# Fitting a minibinder to SecB

How can a small protein grip a surface that mixes oily side chains, exposed backbone and charges of both signs? It must cover the nonpolar patches while finding partners for the polar groups it shields from water. That is the problem posed by this site on the protein export chaperone SecB.

Target sequence: MEEVYKSDFRLDNYLIKESSLKIKGEIGKDNTLSISINPSGIKRKDKFTLTIELEVKDKEGLFHAKLIIDAYFLFRESIPMERLGAFFTMNAPAIIFPYIRGYISMLTSLSGCGTVLLPTLNLTDLGKELAQNIKEVKE

Starting binder: NSSSSSSSNYEIKPRYGEEDQEPVGEDMAKSVLLINLAPYAPQDADYLEELFEAVMAWLEERGLKIEEMTEAELEAAVREFLRERRQ

A model of the two together, with the target as the first chain:
């Protein structure tokens, strides 16, 4: 018997595919920043790729941050579908979100525009949207 | 099919302008718990699920309902849960 892997579903690696920050002026104290997030996934055999597109911007177009990140997960194919669905839609976003939050915080801090710390997002709402955007590739 | 692939929108509160002392509701509470537990199981979703179930049981033993807790209280609960687990 070969050594059994430790987990049924794990993060293998991630890659930030796109990162940009554009600043045209000072954002007033009373301005709010809007966060737009678009999750999607590709299931291919024993691999799940979670893609998250994130934008943070103000109403006046003075601040615009964008991030596209791929998170590569490996899973055991024998996992029951119900449990696997929860891993894809809830656990995977929960695992990658601290990386996204940390990246945006670092990007804004180091750019001299003041730190933007992403709030905790509702993973239930995100997971429902993600579940509608998962495609299976059979190759 | 643009509507099914469109983004969710959120607003960011000012960092030092307001304090949040309201309960966050059940779905947000679960999100806070999961996100704060995730750094302790970054490569193991099974372990993250185990931690989540354990913290929920830990809260139930203390008579705490997550839908009645603020984000700060939930974050503190995770810290205390993890501190006890290490001992």
């Amino acid at each position: 018997m070969e050594e059994v892997y430790k987990s049924d579903f794990r993060l293998d690696n991630y890659l930030i595919k796109e990162s940009s920050l554009k600043i045209k002026g000072e954002i007033g104290k009373d301005n709010t920043l809007s966060i737009s997030i678009n999750p999607s996934g590709i299931k291919r055999k024993d691999k799940f790729t979670l893609t998250i597109e994130l934008e943070v911007k103000d109403k006046e177009g003075l601040f615009h941050a964008k991030l596209i990140i791929d998170a590569y997960f490996l899973f055991r194919e024998s996992i029951p579908m119900e449990r696997l669905g929860a891993f894809f839609t809830m656990n995977a976003p929960a695992i990658i979100f601290p990386y996204i939050r940390g990246y945006i915080s670092m990007l804004t801090s180091l750019s001299g525009c003041g730190t933007v710390l992403l709030p905790t997002l509702n993973l239930t709402d995100l997971g429902k949207e993600l579940a509608q955007n998962i495609k299976e590739v059979k190759e | 099919n643009s509507s099914s692939s469109s983004s969710s929108n959120y607003e960011i509160k000012p960092r030092y302008g307001e304090e949040d002392q309201e309960p966050v509701g059940e779905d947000m509470a679960k999100s806070v718990l999961l996100i704060n537990l995730a750094p302790y199981a970054p490569q193991d979703a099974d372990y993250l699920e185990e931690l989540f179930e354990a913290v929920m049981a830990w809260l139930e033993e203390r008579g705490l309902k997550i839908e009645e807790m603020t984000e700060a209280e939930l974050e503190a609960a995770v810290r205390e849960f993890l501190r006890e687990r290490r001992q």

Every structure and binding change described here comes from computation, with nothing measured in a laboratory. Each step is compared with the parent sequence, meaning the best design so far.

## Step 1: asparagine 9 to aspartate, leucine 48 to arginine

Q: Is binding preserved, improved or reduced following these edits?

A: Greatly reduced, in the prediction, so both are dropped. In the parent, Asn9 grazes target Ile35 and Ser36, while Leu48, in the second helix, rests against target Ile95. The variant cannot be placed reliably. A charge beside that oily residue is a plausible cause, but neither edit is tested alone.

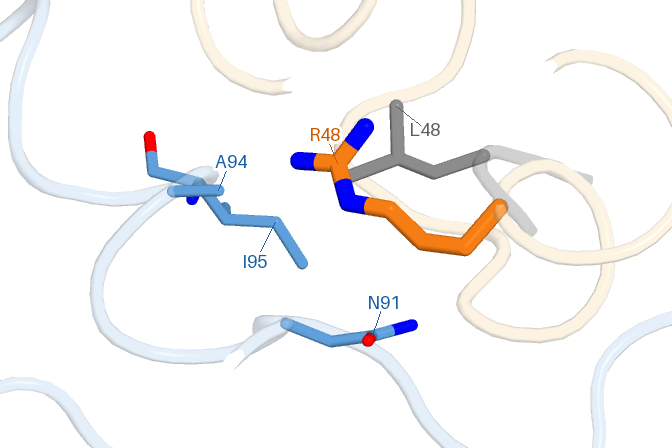
Leucine 48 to arginine, with the old side chain gray, the new one orange, and target Asn91, Ala94 and Ile95 blue. Here and below, any dashes link polar atoms that lie close in one sampled model; the discussion ignores those that don't recur across predictions.

## Step 2: serine 31 to histidine

Q: May I ask whether this edit is bad news for binding?

A: Yes, very bad news for predicted binding, and serine stays. From the binder's first helix, Ser31 nestles against target Leu123 and hydrogen-bonds to its backbone. Histidine yields no trustworthy bound arrangement, suggesting that a ring cannot fit where a small hydroxyl does.

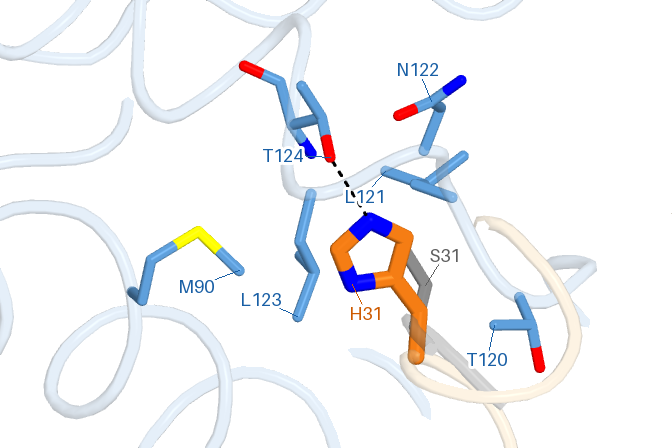
Serine 31 to histidine, near target Asn122, Leu123 and Thr124.

## Step 3: tyrosine 10 to phenylalanine, leucine 48 to threonine

Q: Should this variant be considered a downgrade from the parent sequence?

A: Yes, a predicted downgrade, and it is discarded. Like tyrosine, Phe10 pairs with the backbone of target Ile35 and touches both that residue and Leu121. Thr48 scarcely reaches target Ile95, and binder Ala45 loses its hydrogen bond to target Asn91. The shorter, more polar threonine is the likelier culprit, though unproven.

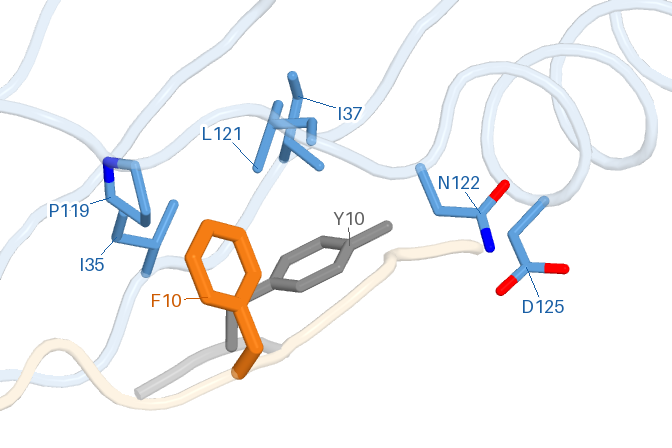
Tyrosine 10 to phenylalanine, near target Ile35 and Leu121.

## Step 4: tyrosine 10 to arginine

Q: Would this edit likely compromise the binder's hold?

A: Unlikely; the modelled hold stays about the same, and the parent is retained. Arg10, in the binder's opening loop, gives up packing against target Ile35 and Leu121 but keeps the backbone hydrogen bond to the former. The aromatic ring appears dispensable.

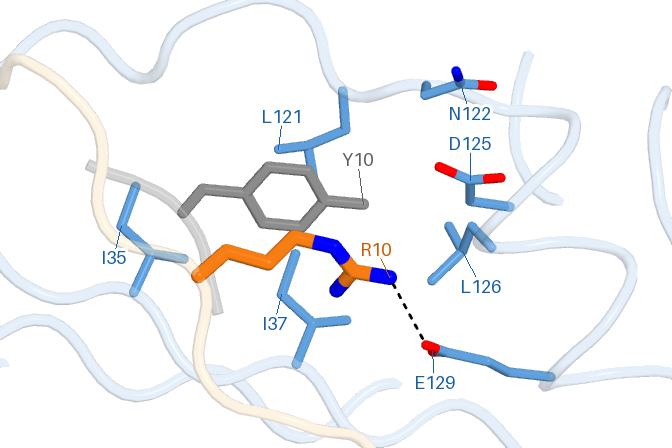
Tyrosine 10 to arginine, near target Ile35, Leu121 and Asp125.

## Step 5: isoleucine 12 to leucine, alanine 41 to phenylalanine

Q: Briefly: these two loop edits and binding?

A: They impair predicted binding and are dropped. Binder Ile12 pairs with the backbone of target Leu33 and lies against target Leu33, Ile35 and Pro119; leucine keeps only the Ile35 contact. Binder Ser8 also loses its hydrogen bonds. Position 41 has no lasting target contact either way, so altered branching at position 12 may be unsettling the loop.

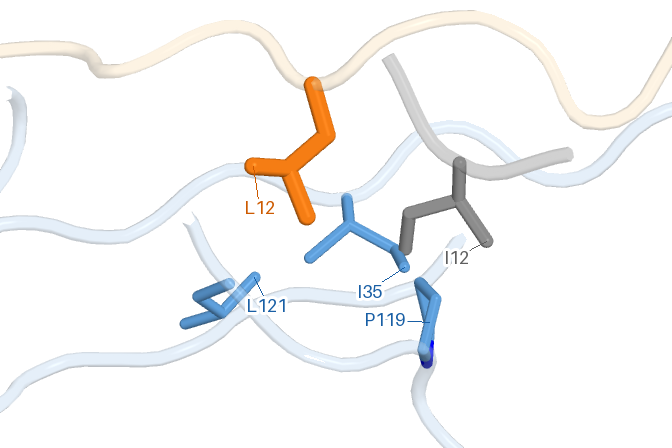
Isoleucine 12 to leucine, with the old binder laid onto the new pose, near target Ile35, Pro119 and Leu121.

## Step 6: proline 42 to histidine

Q: I only have budget for variants that improve binding. Does this one qualify?

A: It qualifies; predicted binding goes up, and His42 enters the parent sequence. This loop position merely brushes target Tyr99 before and target Arg10 after. However, binder Gln43 gains a hydrogen bond to target Tyr99, and binder Leu48 now meets target Asn91. Removing proline's rigid ring may let these neighbours settle closer.

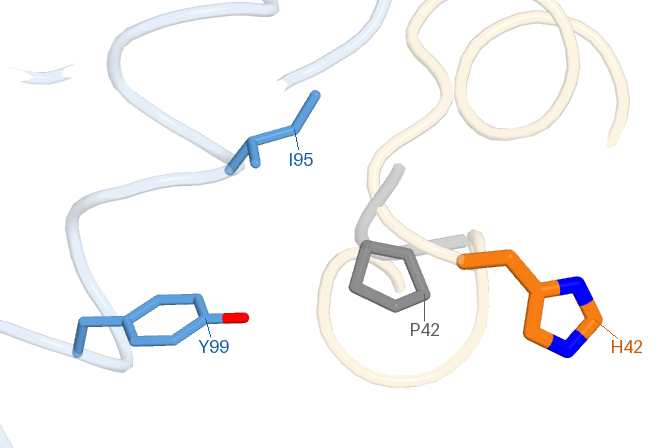
Proline 42 to histidine, near target Ile95 and Tyr99.

## Step 7: tyrosine 10 to arginine, proline 14 to alanine, glutamine 43 to asparagine

Q: Do these edits preserve, improve or reduce binding?

A: They improve computed binding, and all three carry forward. Arg10 again keeps only its backbone pairing. Where Pro14 touches target Asp30, Ala14 bonds backbone to backbone with target Asn31 and contacts Leu33. Asn43 retains glutamine's links to target Leu11 and Tyr99, and binder Glu49 gains contact with target Phe87. Alanine's backbone NH, which proline lacks, may help, but its contribution is not isolated.

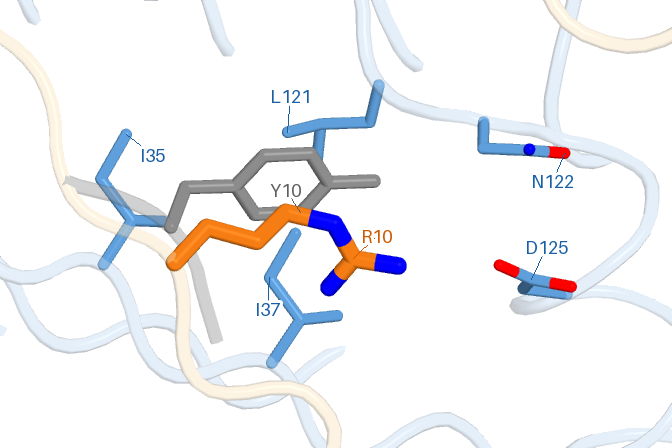
Tyrosine 10 to arginine, near target Ile35, Leu121 and Asn122.

## Step 8: asparagine 9 to lysine

Q: Is this edit bad news for binding?

A: No, the prediction is neither good nor bad, and asparagine stays. Lys9 leans on target Ser36, which Asn9 only skims. Contact with such a small polar residue seems to add little.

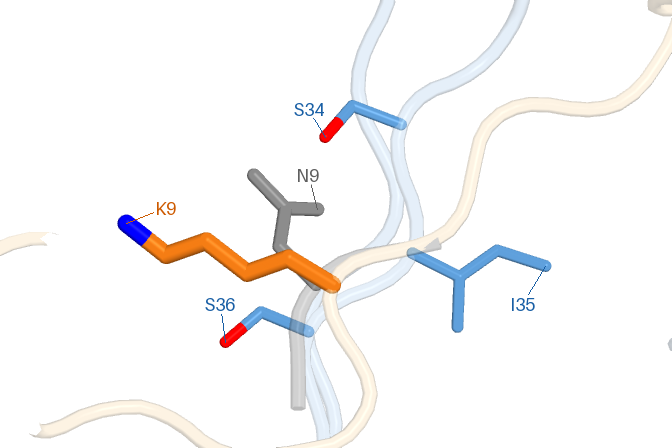
Asparagine 9 to lysine, near target Ser34, Ile35 and Ser36.

## Step 9: isoleucine 35 to threonine, asparagine 43 to tyrosine, leucine 48 to valine

Q: Should we count this variant as a downgrade?

A: Yes, a large predicted downgrade, so the parent stands. In the first helix, Thr35 still touches target Phe97 but trades Leu123 for Pro98. Tyr43 keeps backbone pairing with target Leu11, losing the packing there and the hydrogen bond to Tyr99. Val48 reaches target Ile95 but no longer Asn91. Thinner nonpolar packing and the missing amide could each contribute.

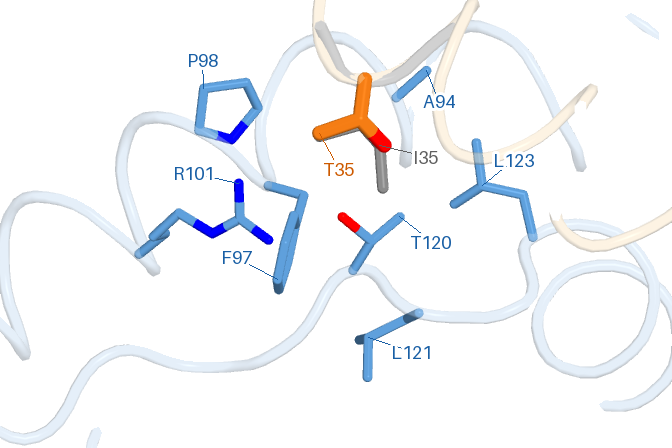
Isoleucine 35 to threonine, near target Phe97, Pro98 and Leu123.

## Step 10: serine 7 to proline, isoleucine 12 to glutamine, arginine 15 to glycine

Q: Are these edits likely to loosen the binder's hold?

A: Unlikely; the expected hold is much the same, and none is adopted. Pro7 brushes target Glu129, where serine has no steady partner. Gln12 keeps its backbone pairing with target Leu33, exchanging packing there for a hydrogen bond to the backbone of target Leu117. Gly15 forfeits a salt bridge to target Asp30. These changes may be minor, or may cancel.

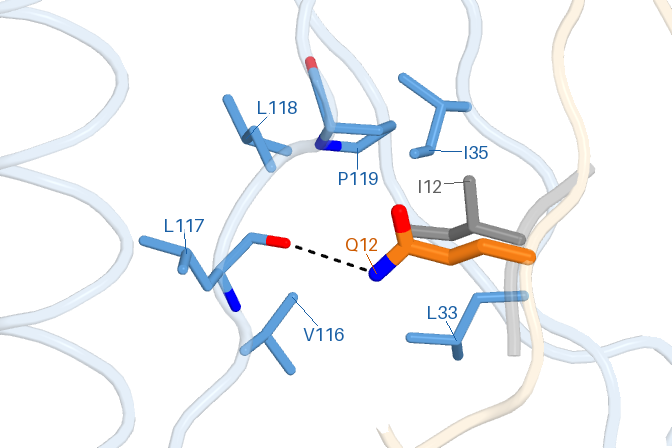
Isoleucine 12 to glutamine, near target Leu33, Leu117 and Pro119.

## Step 11: glutamate 11 to methionine, leucine 34 to valine

Q: In short, what happens to binding?

A: It is severely impaired in the prediction, and both edits are rejected. Binder Glu11 only skirts target residues 32 to 34, whereas binder Leu34, in the first helix, presses against target Leu123. The variant gives no dependable complex to inspect. Valine's shorter reach and poorer fit to helices might be responsible, though methionine cannot be cleared.

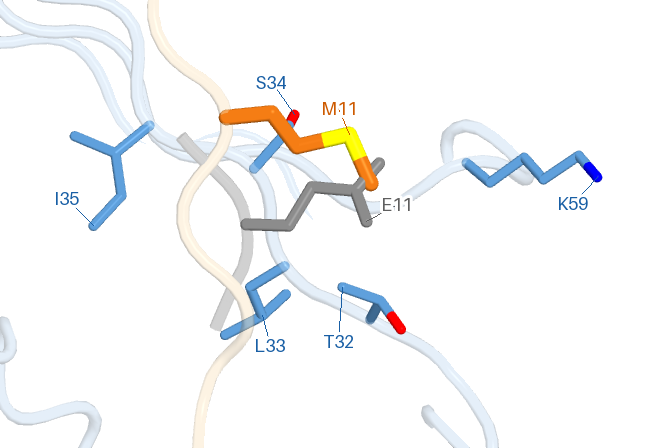
Glutamate 11 to methionine, near target Thr32, Leu33 and Ser34.

## Step 12: asparagine 9 to lysine, arginine 10 to tyrosine

Q: My budget covers only improvements. Does this pair qualify?

A: It doesn't; predicted binding is flat, and the parent is unchanged. Lys9 again meets target Ser36, and Tyr10 recovers contact with target Leu121, while binder Ala14 slips off target Leu33. As in steps 4 and 8, these side chains seem to matter little.

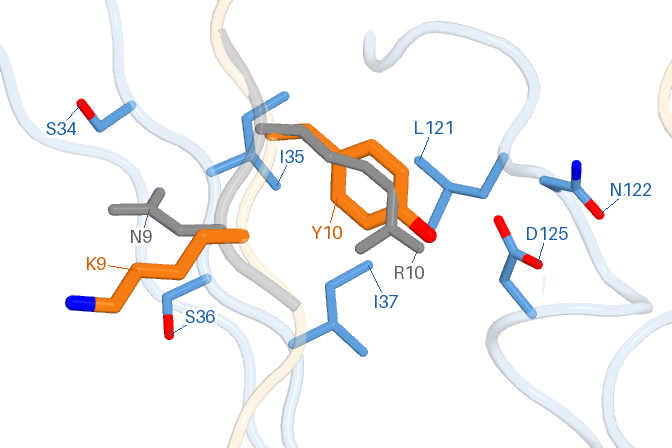
Arginine 10 to tyrosine and asparagine 9 to lysine, near target Ile35, Ser36 and Leu121.

## Step 13: serine 8 to glycine, arginine 15 to glycine, valine 32 to alanine

Q: With these edits, is binding preserved, improved or reduced?

A: Preserved, as modelled, and the parent is kept. Gly8 loses a hydrogen bond to target Glu129, and Ala32, in the first helix, largely withdraws from target Thr120. Gly15 swaps the salt bridge for backbone pairing with target Lys29. New contacts from binder residues 7, 9 and 10 may offset the losses.

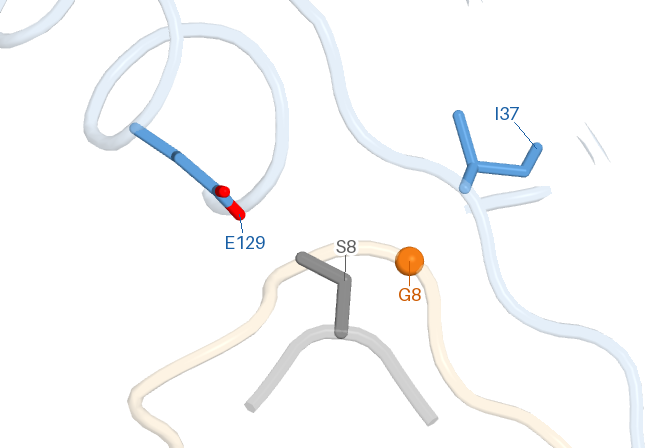
Serine 8 to glycine, near target Ile37 and Glu129.

## Step 14: alanine 14 to valine, isoleucine 35 to tyrosine

Q: Could you tell me whether this pair is bad news for binding?

A: Yes, predicted binding falls sharply, and neither edit survives. Val14 loses alanine's backbone bond to target Asn31 and most of its contact with Leu33. Tyr35 keeps isoleucine's partners, target Phe97 and Leu123, adds Thr120 and Leu121, and hydrogen-bonds to the latter's backbone. Added contacts therefore guarantee nothing: the ring may crowd the site, or valine may disturb the loop.

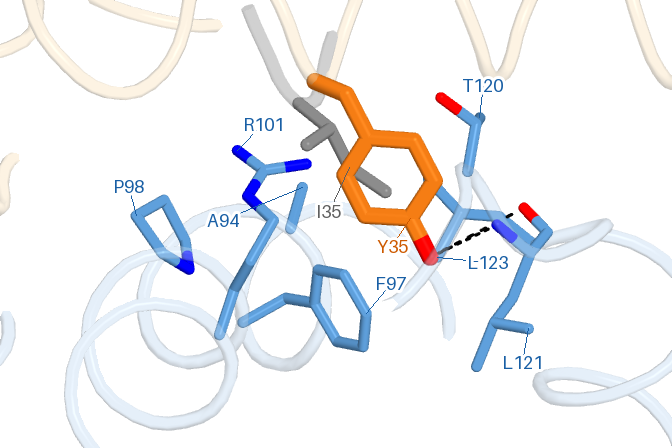
Isoleucine 35 to tyrosine, near target Phe97, Thr120, Leu121 and Leu123.

## Step 15: isoleucine 12 to glutamine, aspartate 46 to glutamate

Q: Is this variant a downgrade from the parent sequence?

A: No, a predicted upgrade, and both edits carry forward. Gln12 loses isoleucine's backbone pairing and packing, just grazing target Thr32 and Leu33. In the second helix, Glu46 keeps the salt bridge to target Arg83 and contacts with Phe87 and the like-charged Asp8, but loses aspartate's hydrogen bonds to the target backbone. Binder Ser8 also releases target Glu129. These contacts do not explain the gain.

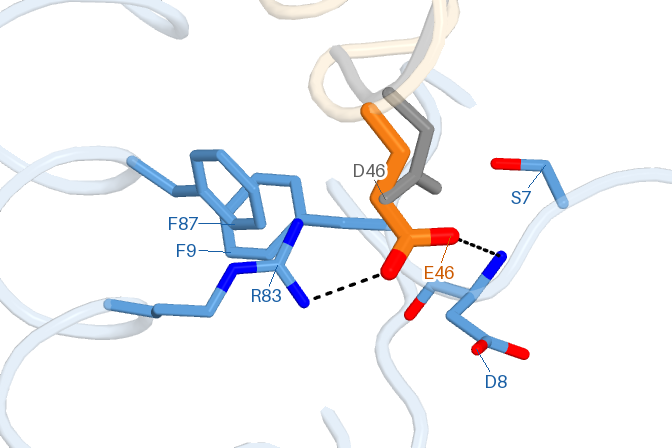
Aspartate 46 to glutamate, near target Asp8, Arg83 and Phe87.

## Step 16: leucine 34 to methionine

Q: Would this edit likely weaken the binder's hold?

A: Unlikely; the computed hold stays about level, and leucine remains. The binder shifts, with Met34 lying against target Asn91 and Ala94 instead of Leu123. A flexible nonpolar chain can apparently find comparable packing nearby.

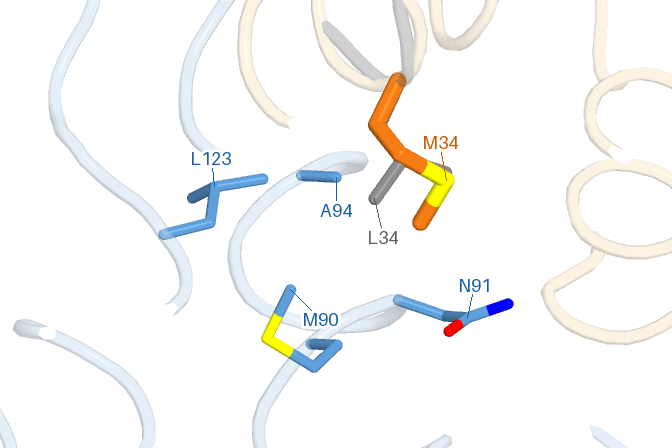
Leucine 34 to methionine, near target Asn91, Ala94 and Leu123.

## The resulting design

The best design comes from step 15 and is predicted to bind far better than the start. It carries tyrosine 10 to arginine, isoleucine 12 to glutamine, proline 14 to alanine, proline 42 to histidine, glutamine 43 to asparagine and aspartate 46 to glutamate.

Final binder: NSSSSSSSNREQKARYGEEDQEPVGEDMAKSVLLINLAPYAHNDAEYLEELFEAVMAWLEERGLKIEEMTEAELEAAVREFLRERRQ

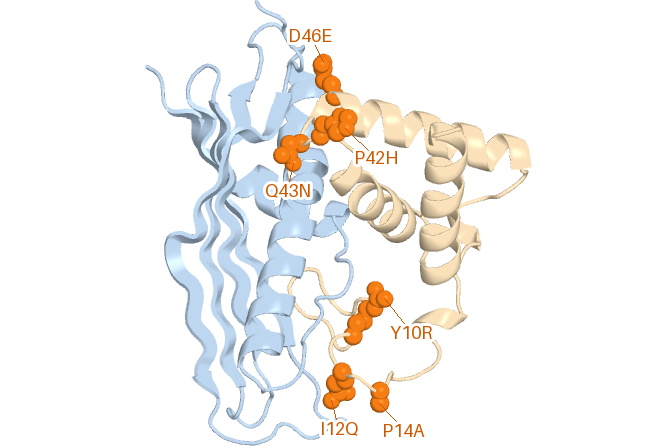
The final complex, with the target pale blue, the binder pale orange, and side chains that differ from the start as orange spheres.

## What this target wants from a binder

The predictions favor an interface carried mainly by the binder's first two helices and their connecting loop. In the first helix, they favor a small Ser31 bonding to the backbone of target Leu123, leucine or methionine at position 34, and Ile35 against target Phe97 and Leu123. Binder Met28 and Pro39 extend this packing.

In the connecting loop, histidine is preferred to proline at position 42, and an amide side chain at 43 reaches target Tyr99. In the second helix, the favored arrangement has Ala45 pairing with the backbone of target Phe9, acidic residues at 46 and 49 facing target Arg83, and Leu48 covering target Asn91 and Ile95. The opening loop tolerates more variety, notably at positions 9 and 10.

The clearest thing to avoid is a bulky residue such as histidine at position 31. The predictions also disfavor variants with valine at 34, threonine or tyrosine at 35, and shorter or charged residues at 48, although each of those warnings rests on edits made in combination.